# Nanobody mutants against a DUF2513 protein

The target was a DUF2513 domain-containing protein from the Rhizobium/Agrobacterium group.

Target sequence: MKTQDSPENWREIGSQVMRDLLLQIEKFDQGYGGDIEIETGDHEPQVVAEHLRLLLEARLIEGDAVPDDEYAFDHILPTRLTWSGHDFLETVRDPEIWKKTKEGALSARGFTLDLMQDLAKGFIKKQIEERTGIAL

Starting nanobody: QVQLVESGGGLVQAGGSLRLSCAASGYTGPPLFVGWYRQAPGKERELVAGIIWGISETYYADSVKGRFTISRDNAKNTVYLQMNSLKPEDTAVYYCAALLGYNSRPPYWGQGTQVTVSS

Backbone model:
Amino acid sequence: MKTQDSPENWREIGSQVMRDLLLQIEKFDQGYGGDIEIETGDHEPQVVAEHLRLLLEARLIEGDAVPDDEYAFDHILPTRLTWSGHDFLETVRDPEIWKKTKEGALSARGFTLDLMQDLAKGFIKKQIEERTGIAL
Amino acid sequence: QVQLVESGGGLVQAGGSLRLSCAASGYTGPPLFVGWYRQAPGKERELVAGIIWGISETYYADSVKGRFTISRDNAKNTVYLQMNSLKPEDTAVYYCAALLGYNSRPPYWGQGTQVTVSS
């Protein structure tokens, strides 16, 4: 099996899945710390599991790790977005901002969550400056 | 069908305060930007305050800094403009406008609410 845990795999397989997962966790969080059932949709279950683990490692979500004897890694059951998770999601919430952020990150040598957030904020500022005349 | 409805305008003495509300309907979820614009007779419409969701930043024109405060209540889908220390030159029709997404066209505009500041 060709497992994609590296930053390179994140940029190639993860960007749309990552945003979809954050949106689901935000939507289904009831505020009392219960585990959230993630809908995999058209994505492979292993891809979803890998992204949840990456989101946990990046401290964008909280969740419970449970053993899974089919994979080498624990399964993550998310419970909520962290503060950083909410902040990140807000920067990429607009689908076109997210698209441009992914395109910009793919052309950079360092593909990290900090880079993506900085790119997304830049695209937001530019859109606002162009549409309103505000200097940000 | 998206609508923005302003309220809270009126006649007030100089030095007084008003709070304008911009209630959104027909649309759920965060916009990209909501701004308050004003237009005095014989003048061009100008942006006086704005709020940007993705970066959680606010904008104020120099003429209103320190006197006006923009805020939001996401649960009510409402943006507020608190106007303190009002001056006669603040007299205008105040409009709220929303950009709902990247490259959305046109901005949605409210009908406007009159603010008149007497000396």

The site spanned target residues E90 to K100 and K121 to L136. Both stretches were mostly helical, with hydrophobic side chains such as I97, I124, I128 and I134 among charged ones.

All structures and binding outcomes here came from prediction, and none was measured. Each mutant was compared with its parent, the best design up to that point. Nanobody numbering is sequential along the chain.

## 1. G54A/I55R/G101P/S104G

In CDR2, G54 grazed target E90, T91 and I124, while I55 lay against K121, I124 and K125. In CDR3, G101 brushed target D94 and R131, and S104 made a backbone hydrogen bond to R131. Taken as a whole, the mutant was predicted to bind far less tightly than the parent. It had no reliable pose. Arginine beside target lysines, or proline stiffening CDR3, could have been responsible.

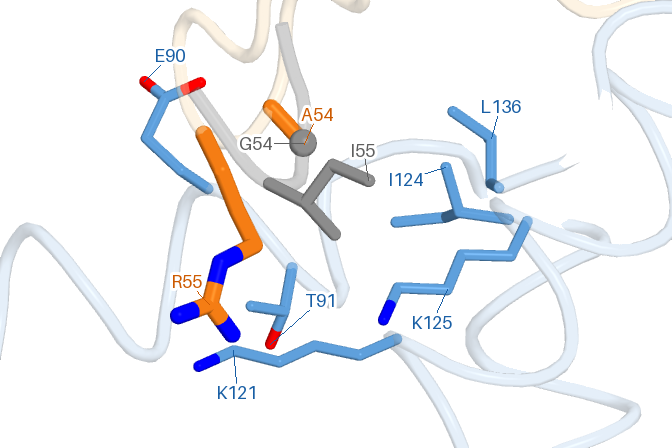
I55R and G54A laid onto the parent's pose near target E90, K121, I124 and K125, with old side chains gray, new ones orange and target residues blue. Only one of the repeated predictions is pictured each time, with dashes for its possible hydrogen bonds; only those that persist from model to model count as bonds in the text.

## 2. G54I/Y102R

G54 had only slight contacts, whereas Y102 in CDR3 rested on target E96, I97, K100 and Q127 and hydrogen-bonded to D94 through the backbone. For this pair, modelled binding was much looser. No dependable pose emerged. Losing the ring or crowding position 54 may each have contributed.

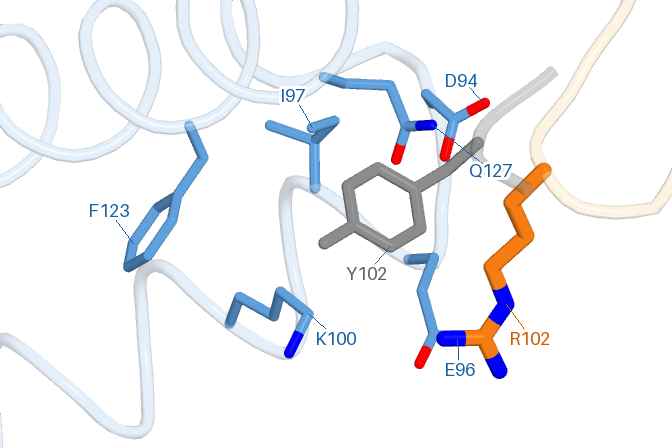
Y102R laid onto the parent's pose beside target D94, E96, I97, K100 and Q127.

## 3. E57D/Y102F

E57 in CDR2 lightly touched target K125 and L136, and Y102 lay by E96, I97 and K100. Against the parent, the mutant was expected to bind far more weakly. It could not be placed with confidence, and the contacts did not explain why such conservative changes cost so much.

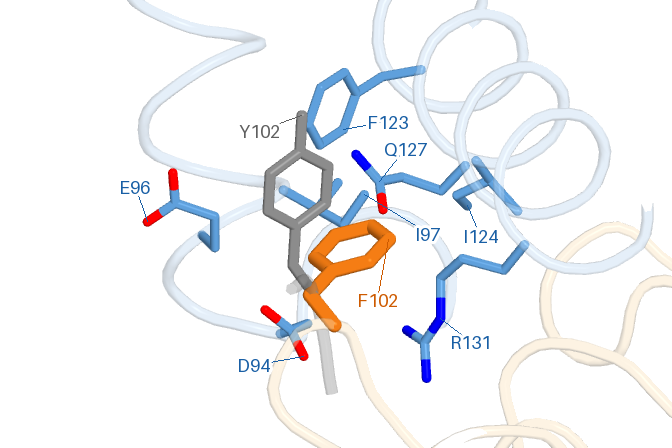
Y102F with target D94, E96, I97, Q127 and R131.

## 4. Y59G/G101L

Y59 in CDR2 rested on target I134, and G101 skimmed D94 and R131. Put simply, the pair made the nanobody stick much less tightly in the prediction. The pose was uncertain. Glycine presumably left I134 less covered, and leucine may have been too bulky at 101.

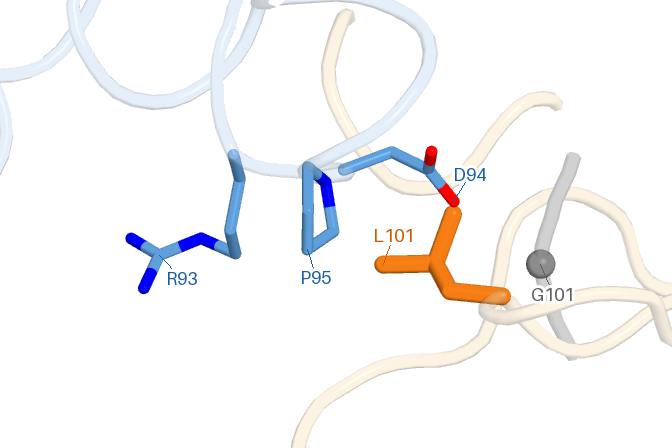
G101L laid onto the parent's pose near target R93, D94 and P95.

## 5. G54N/L99Y

G54 sat close to target E90, T91 and I124, and L99 in CDR3 leaned on R131. This mutant was predicted to bind less tightly than the parent. With no trustworthy pose, crowding by either larger side chain remained only a guess.

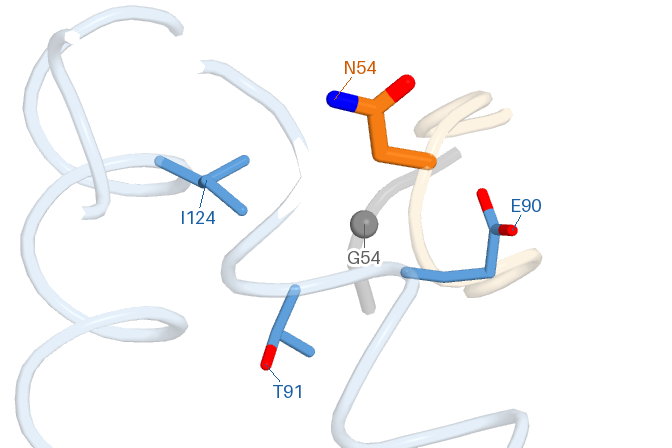
G54N with target E90, T91 and I124.

## 6. F33M/G54Q

F33 in CDR1 covered target I128, T132 and I134, while G54 made only glancing contact near E90. Here, computed binding was far looser. No convincing pose was found. Flexible methionine may have covered the patch less well than a ring, or glutamine may not have fitted at 54.

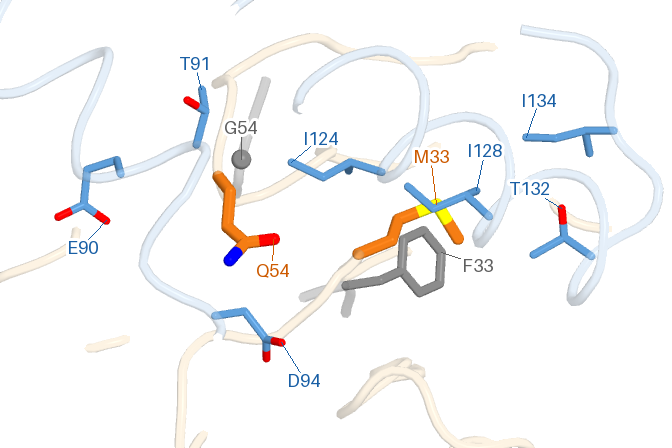
F33M and G54Q with target E90, T91, I124, I128, T132 and I134.

## 7. G54A/G101S/P106G/P107F

G54 grazed target E90, T91 and I124, and G101 grazed D94 and R131. Further along CDR3, P106 had no lasting contact and P107 just reached R131. Versus the parent, the mutant was predicted to bind more tightly, and all these mutations were carried forward.

A54 settled against target E90 and F107 against R131, while S101 and G106 stayed peripheral. Framework L47 gained contact with target T132, E57 formed a salt bridge with K125, and Y102 added a backbone hydrogen bond to Q127, although I55 left I124. An aromatic ring suits arginine's flat face, and removing prolines may have let the loop settle, but no mutation was isolated. G54A had also been in mutant 1, so it evidently did not doom a design by itself.

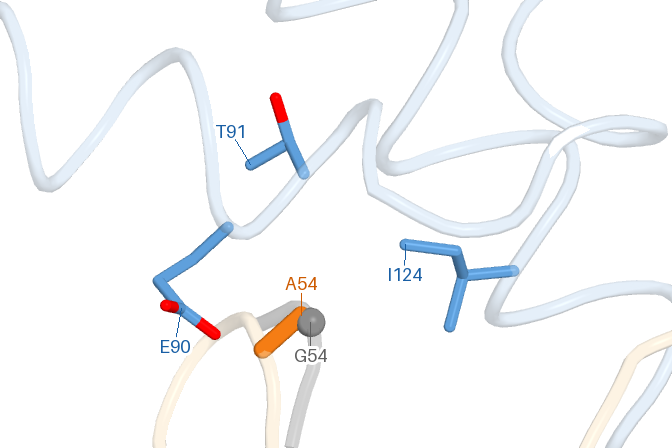
G54A with target E90, T91 and I124.

## 8. P30S/E57Q

P30 in CDR1 lay against target R93, and E57 held the salt bridge to K125. In short, the pair made the nanobody stick more tightly in the model, and this mutant became the parent.

S30 hydrogen-bonded to target E90, and Q57 kept hold of K125 through a hydrogen bond. I55 lost contact with K125, and R105 lost a backbone bond to R131. Serine can donate a hydrogen bond to a carboxylate where proline cannot, which may explain the gain, though E57Q could have shared in it.

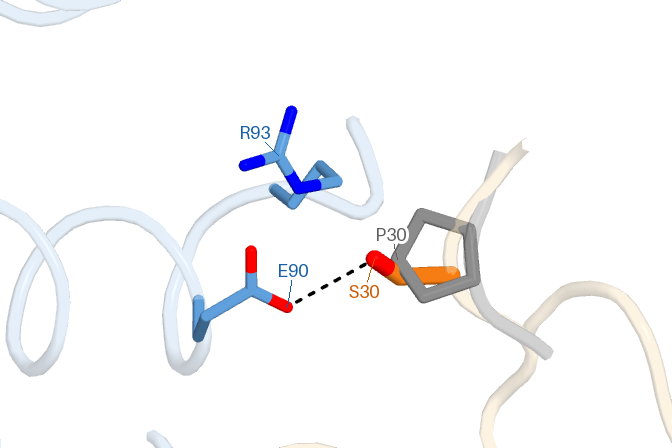
P30S with target E90 and R93.

## 9. Y102D/N103S

Y102 lay on target E96, I97, K100 and Q127, with backbone bonds to D94, Q127 and R131. N103 rested on E96. Together, the mutations were predicted to weaken binding greatly. Neither new residue kept a stable contact, and S104 lost its backbone bond to target R131, although R105 gained one. Aspartate probably lacked the ring's packing surface and was repelled by target D94 and E96.

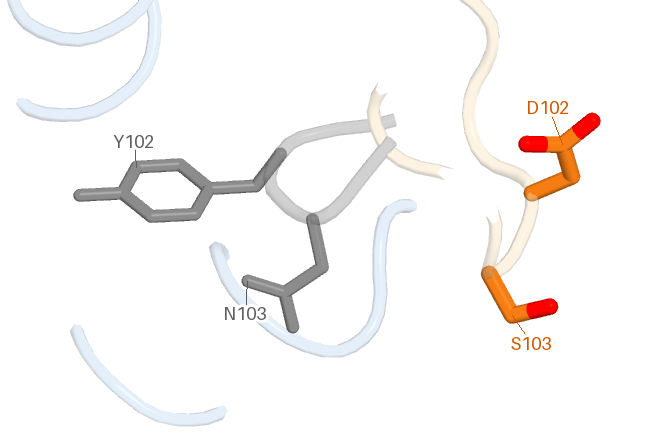
Y102D and N103S, with the parent laid onto the new pose and no target residue near enough to draw.

## 10. S30R/F33I/Y102R/F107R

S30 hydrogen-bonded to target E90. F33 covered I128 and T132, Y102 lay by E96, I97 and K100, and F107 rested on R131. For this combination, modelled binding was much looser. There was no credible pose. Stripping out so much aromatic surface was a likely cause, and R107 would have faced a like charge in target R131.

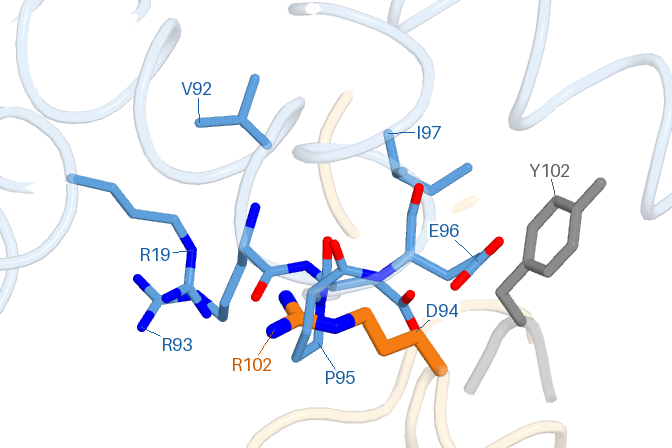
Y102R laid onto the parent's pose near target R93, D94, P95, E96 and I97.

## 11. I52V/R105E

I52 in CDR2 contacted target I128 and L136, and R105 in CDR3 only brushed R131. Compared with the parent, the mutant was expected to bind more tightly, and both mutations were kept.

V52 preserved the same hydrophobic contacts, and E105 made a backbone hydrogen bond to target R131. Reversing the charge may have relieved repulsion from that arginine, although no salt bridge appeared and the mutations were not separated.

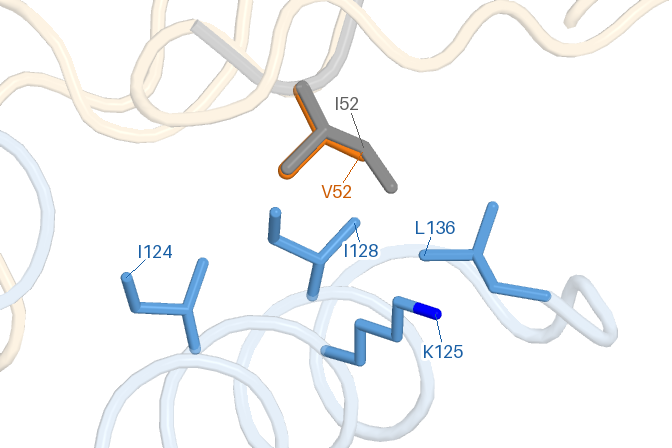
I52V with target I124, K125, I128 and L136.

## 12. L32F/V52D/Y102H/G106T

L32 in CDR1 touched target Q127, and V52 touched I128 and L136. Y102 lay on E96, I97, K100 and Q127, while G106 skimmed R131. Put simply, the mutant was predicted to stick far less tightly. Its placement was unreliable. A charge against hydrophobic I128 and L136 was a plausible cause, as was the smaller ring at 102.

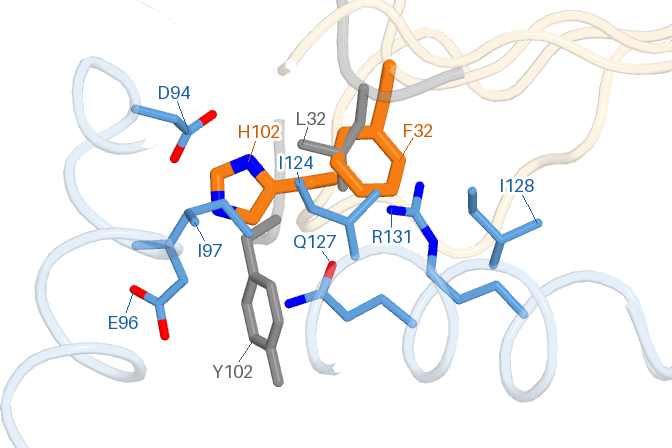
Y102H and L32F with target D94, E96, I97, Q127 and R131.

## 13. W53Y/I55D/Y102N/F107E

W53 in CDR2 grazed target E90, and I55 leaned on K121. Y102 held its place by E96 and I97, and F107 covered R131 and T132. As a set, these mutations were predicted to bind much less tightly than the parent.

D55 gained a salt bridge to target K125, but Y53 had no persistent contact, N102 only brushed D94 and P95, and E107 only brushed R131. Packing by L47, A54 and N103 was also reduced. The new charge pair apparently could not make up for the lost aromatic contacts.

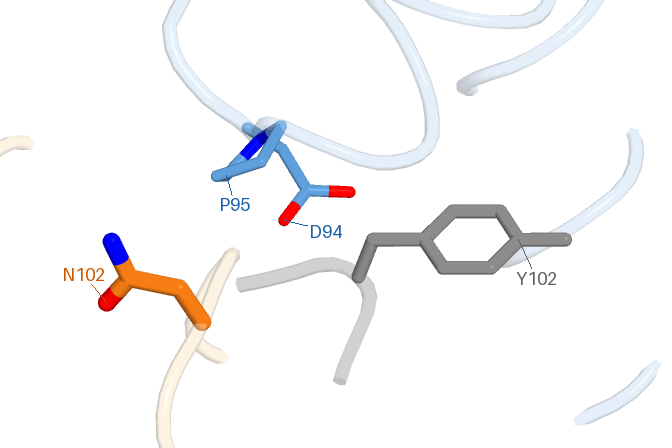
Y102N near target D94 and P95, with the parent laid onto the new pose.

## 14. S30P/Y102F

S30 hydrogen-bonded to target E90, and Y102 lay on E96, I97, K100 and Q127. For this pair, computed binding was far looser.

P30 returned to target R93, giving up the hydrogen bond. F102 kept I97 and Q127 but left E96 and K100 for D94, I124, I128 and R131. Tyrosine's hydroxyl may favor the position near E96 and K100. That reading also fitted mutant 3, but neither mutant tested Y102F alone.

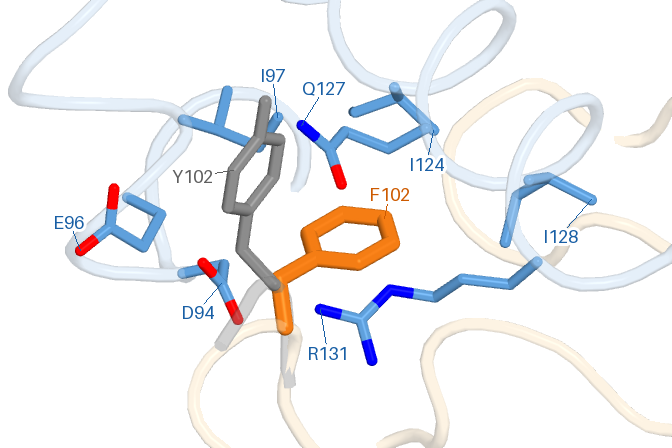
Y102F with target D94, I97, I124, Q127, I128 and R131.

## 15. S101G/Y102R

S101 lightly touched target D94, and Y102 spanned E96, I97, K100 and Q127. Against the parent, predicted binding was much weaker.

G101 only grazed target R131. R102 formed a salt bridge with E96 and a backbone bond to R131, but no longer lay on I97, K100 or Q127. N103 and S104 also lost contacts. Pairing charges seemed a poor substitute for the tyrosine's broad fit.

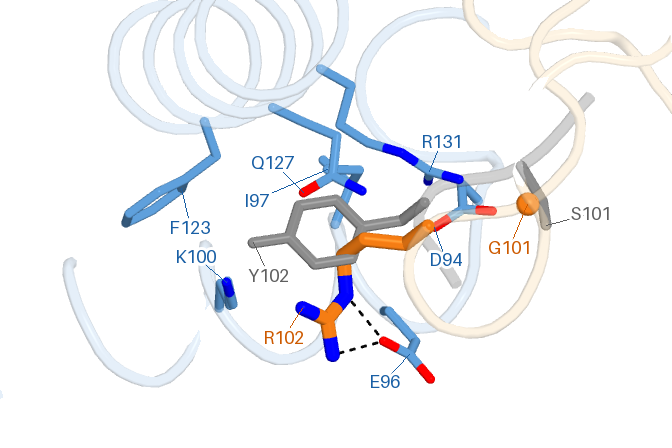
Y102R and S101G with target D94, E96, I97, K100, Q127 and R131.

## 16. Q57D/L99D

Q57 hydrogen-bonded to target K125, and L99 rested on R131. In short, the pair made the nanobody stick less tightly in the prediction.

D99 gained a salt bridge to target R131 and a hydrogen bond to Q127, but D57 hardly reached K125. Y102 lost its backbone bond to Q127, and N103 left E96. Aspartate may be too short at 57, as mutant 3 also hinted, and burying a charge at 99 may have cost more than it returned.

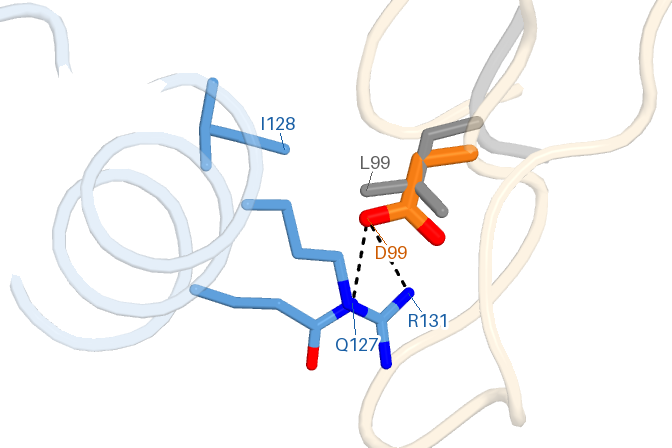
L99D with target Q127, I128 and R131.

## 17. S101H/G106V

S101 grazed target D94, and G106 grazed R131. This mutant was expected to bind less tightly than the parent.

Both new side chains remained marginal to the interface. The backbone bond to target Q127 passed from Y102 to N103, which left E96, and Y102 picked up F123. The larger residues may have reshaped CDR3 unfavorably.

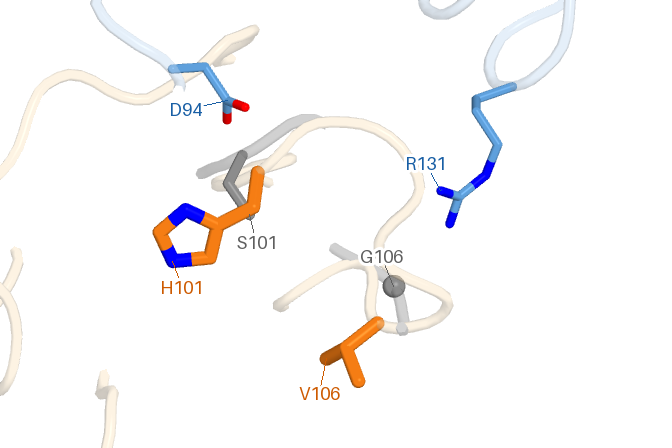
S101H and G106V with target D94 and R131.

## 18. Y59I/G106L

Y59 lay against target I134, and G106 just touched R131. For these mutations, modelled binding was looser.

I59 contacted both target I134 and L136, L106 added little, and Q57 lost its hydrogen bond to K125. That loss may have mattered, or CDR3 may have needed glycine's flexibility at 106.

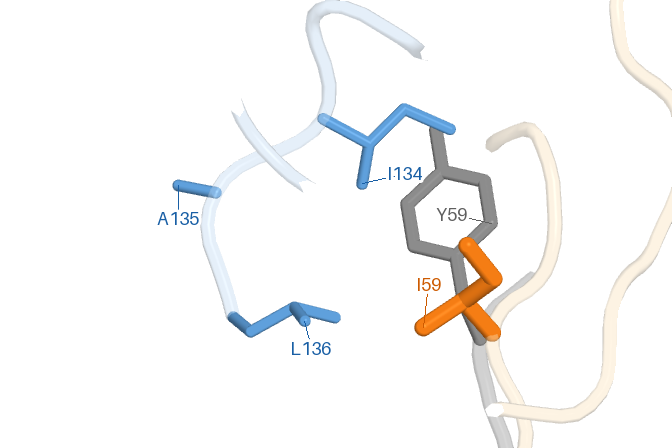
Y59I with target I134, A135 and L136.

## The best design

Mutant 11 was the best overall, carrying P30S/I52V/G54A/E57Q/G101S/R105E/P106G/P107F. It had a confidently modelled interface and was predicted to bind far more tightly than the starting nanobody.

Final sequence: QVQLVESGGGLVQAGGSLRLSCAASGYTGSPLFVGWYRQAPGKERELVAGIVWAISQTYYADSVKGRFTISRDNAKNTVYLQMNSLKPEDTAVYYCAALLSYNSEGFYWGQGTQVTVSS

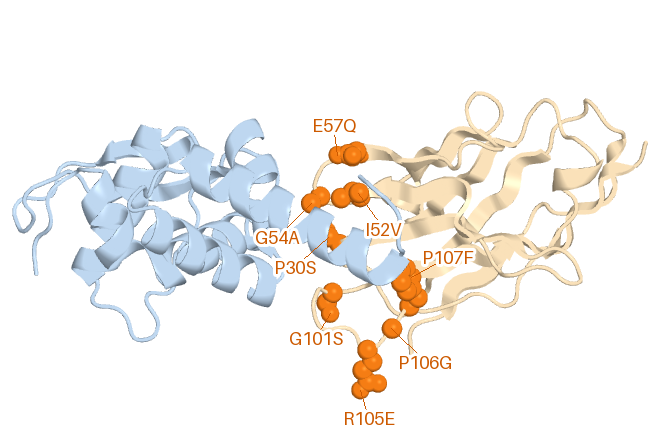
The final complex, with the target pale blue, the nanobody pale orange and side chains that differ from the start shown as orange spheres.

## What the predictions favored

Because mutations always came in groups, these preferences are inferences. The clearest was for tyrosine at nanobody position 102, lying on target E96, I97, K100 and Q127. Every mutant that replaced it, even with phenylalanine, was predicted to bind far more weakly.

On the target patch formed by I128, T132, I134 and L136, the predictions favored hydrophobic cover from nanobody F33, L47, V52 and Y59. Around target R131, they favored packing by L99 and F107, backbone hydrogen bonds from positions 104 and 105, and glutamate over arginine at 105. At the edges, they favored serine at 30 to bond with target E90, isoleucine at 55 against K121, and glutamine at 57 to reach K125.

Small residues suited nanobody positions 54, 101 and 106, with alanine, serine and glycine in the best design. The predictions argued against adding bulk there, and against trading aromatic or hydrophobic packing for charged side chains, even when a new salt bridge formed.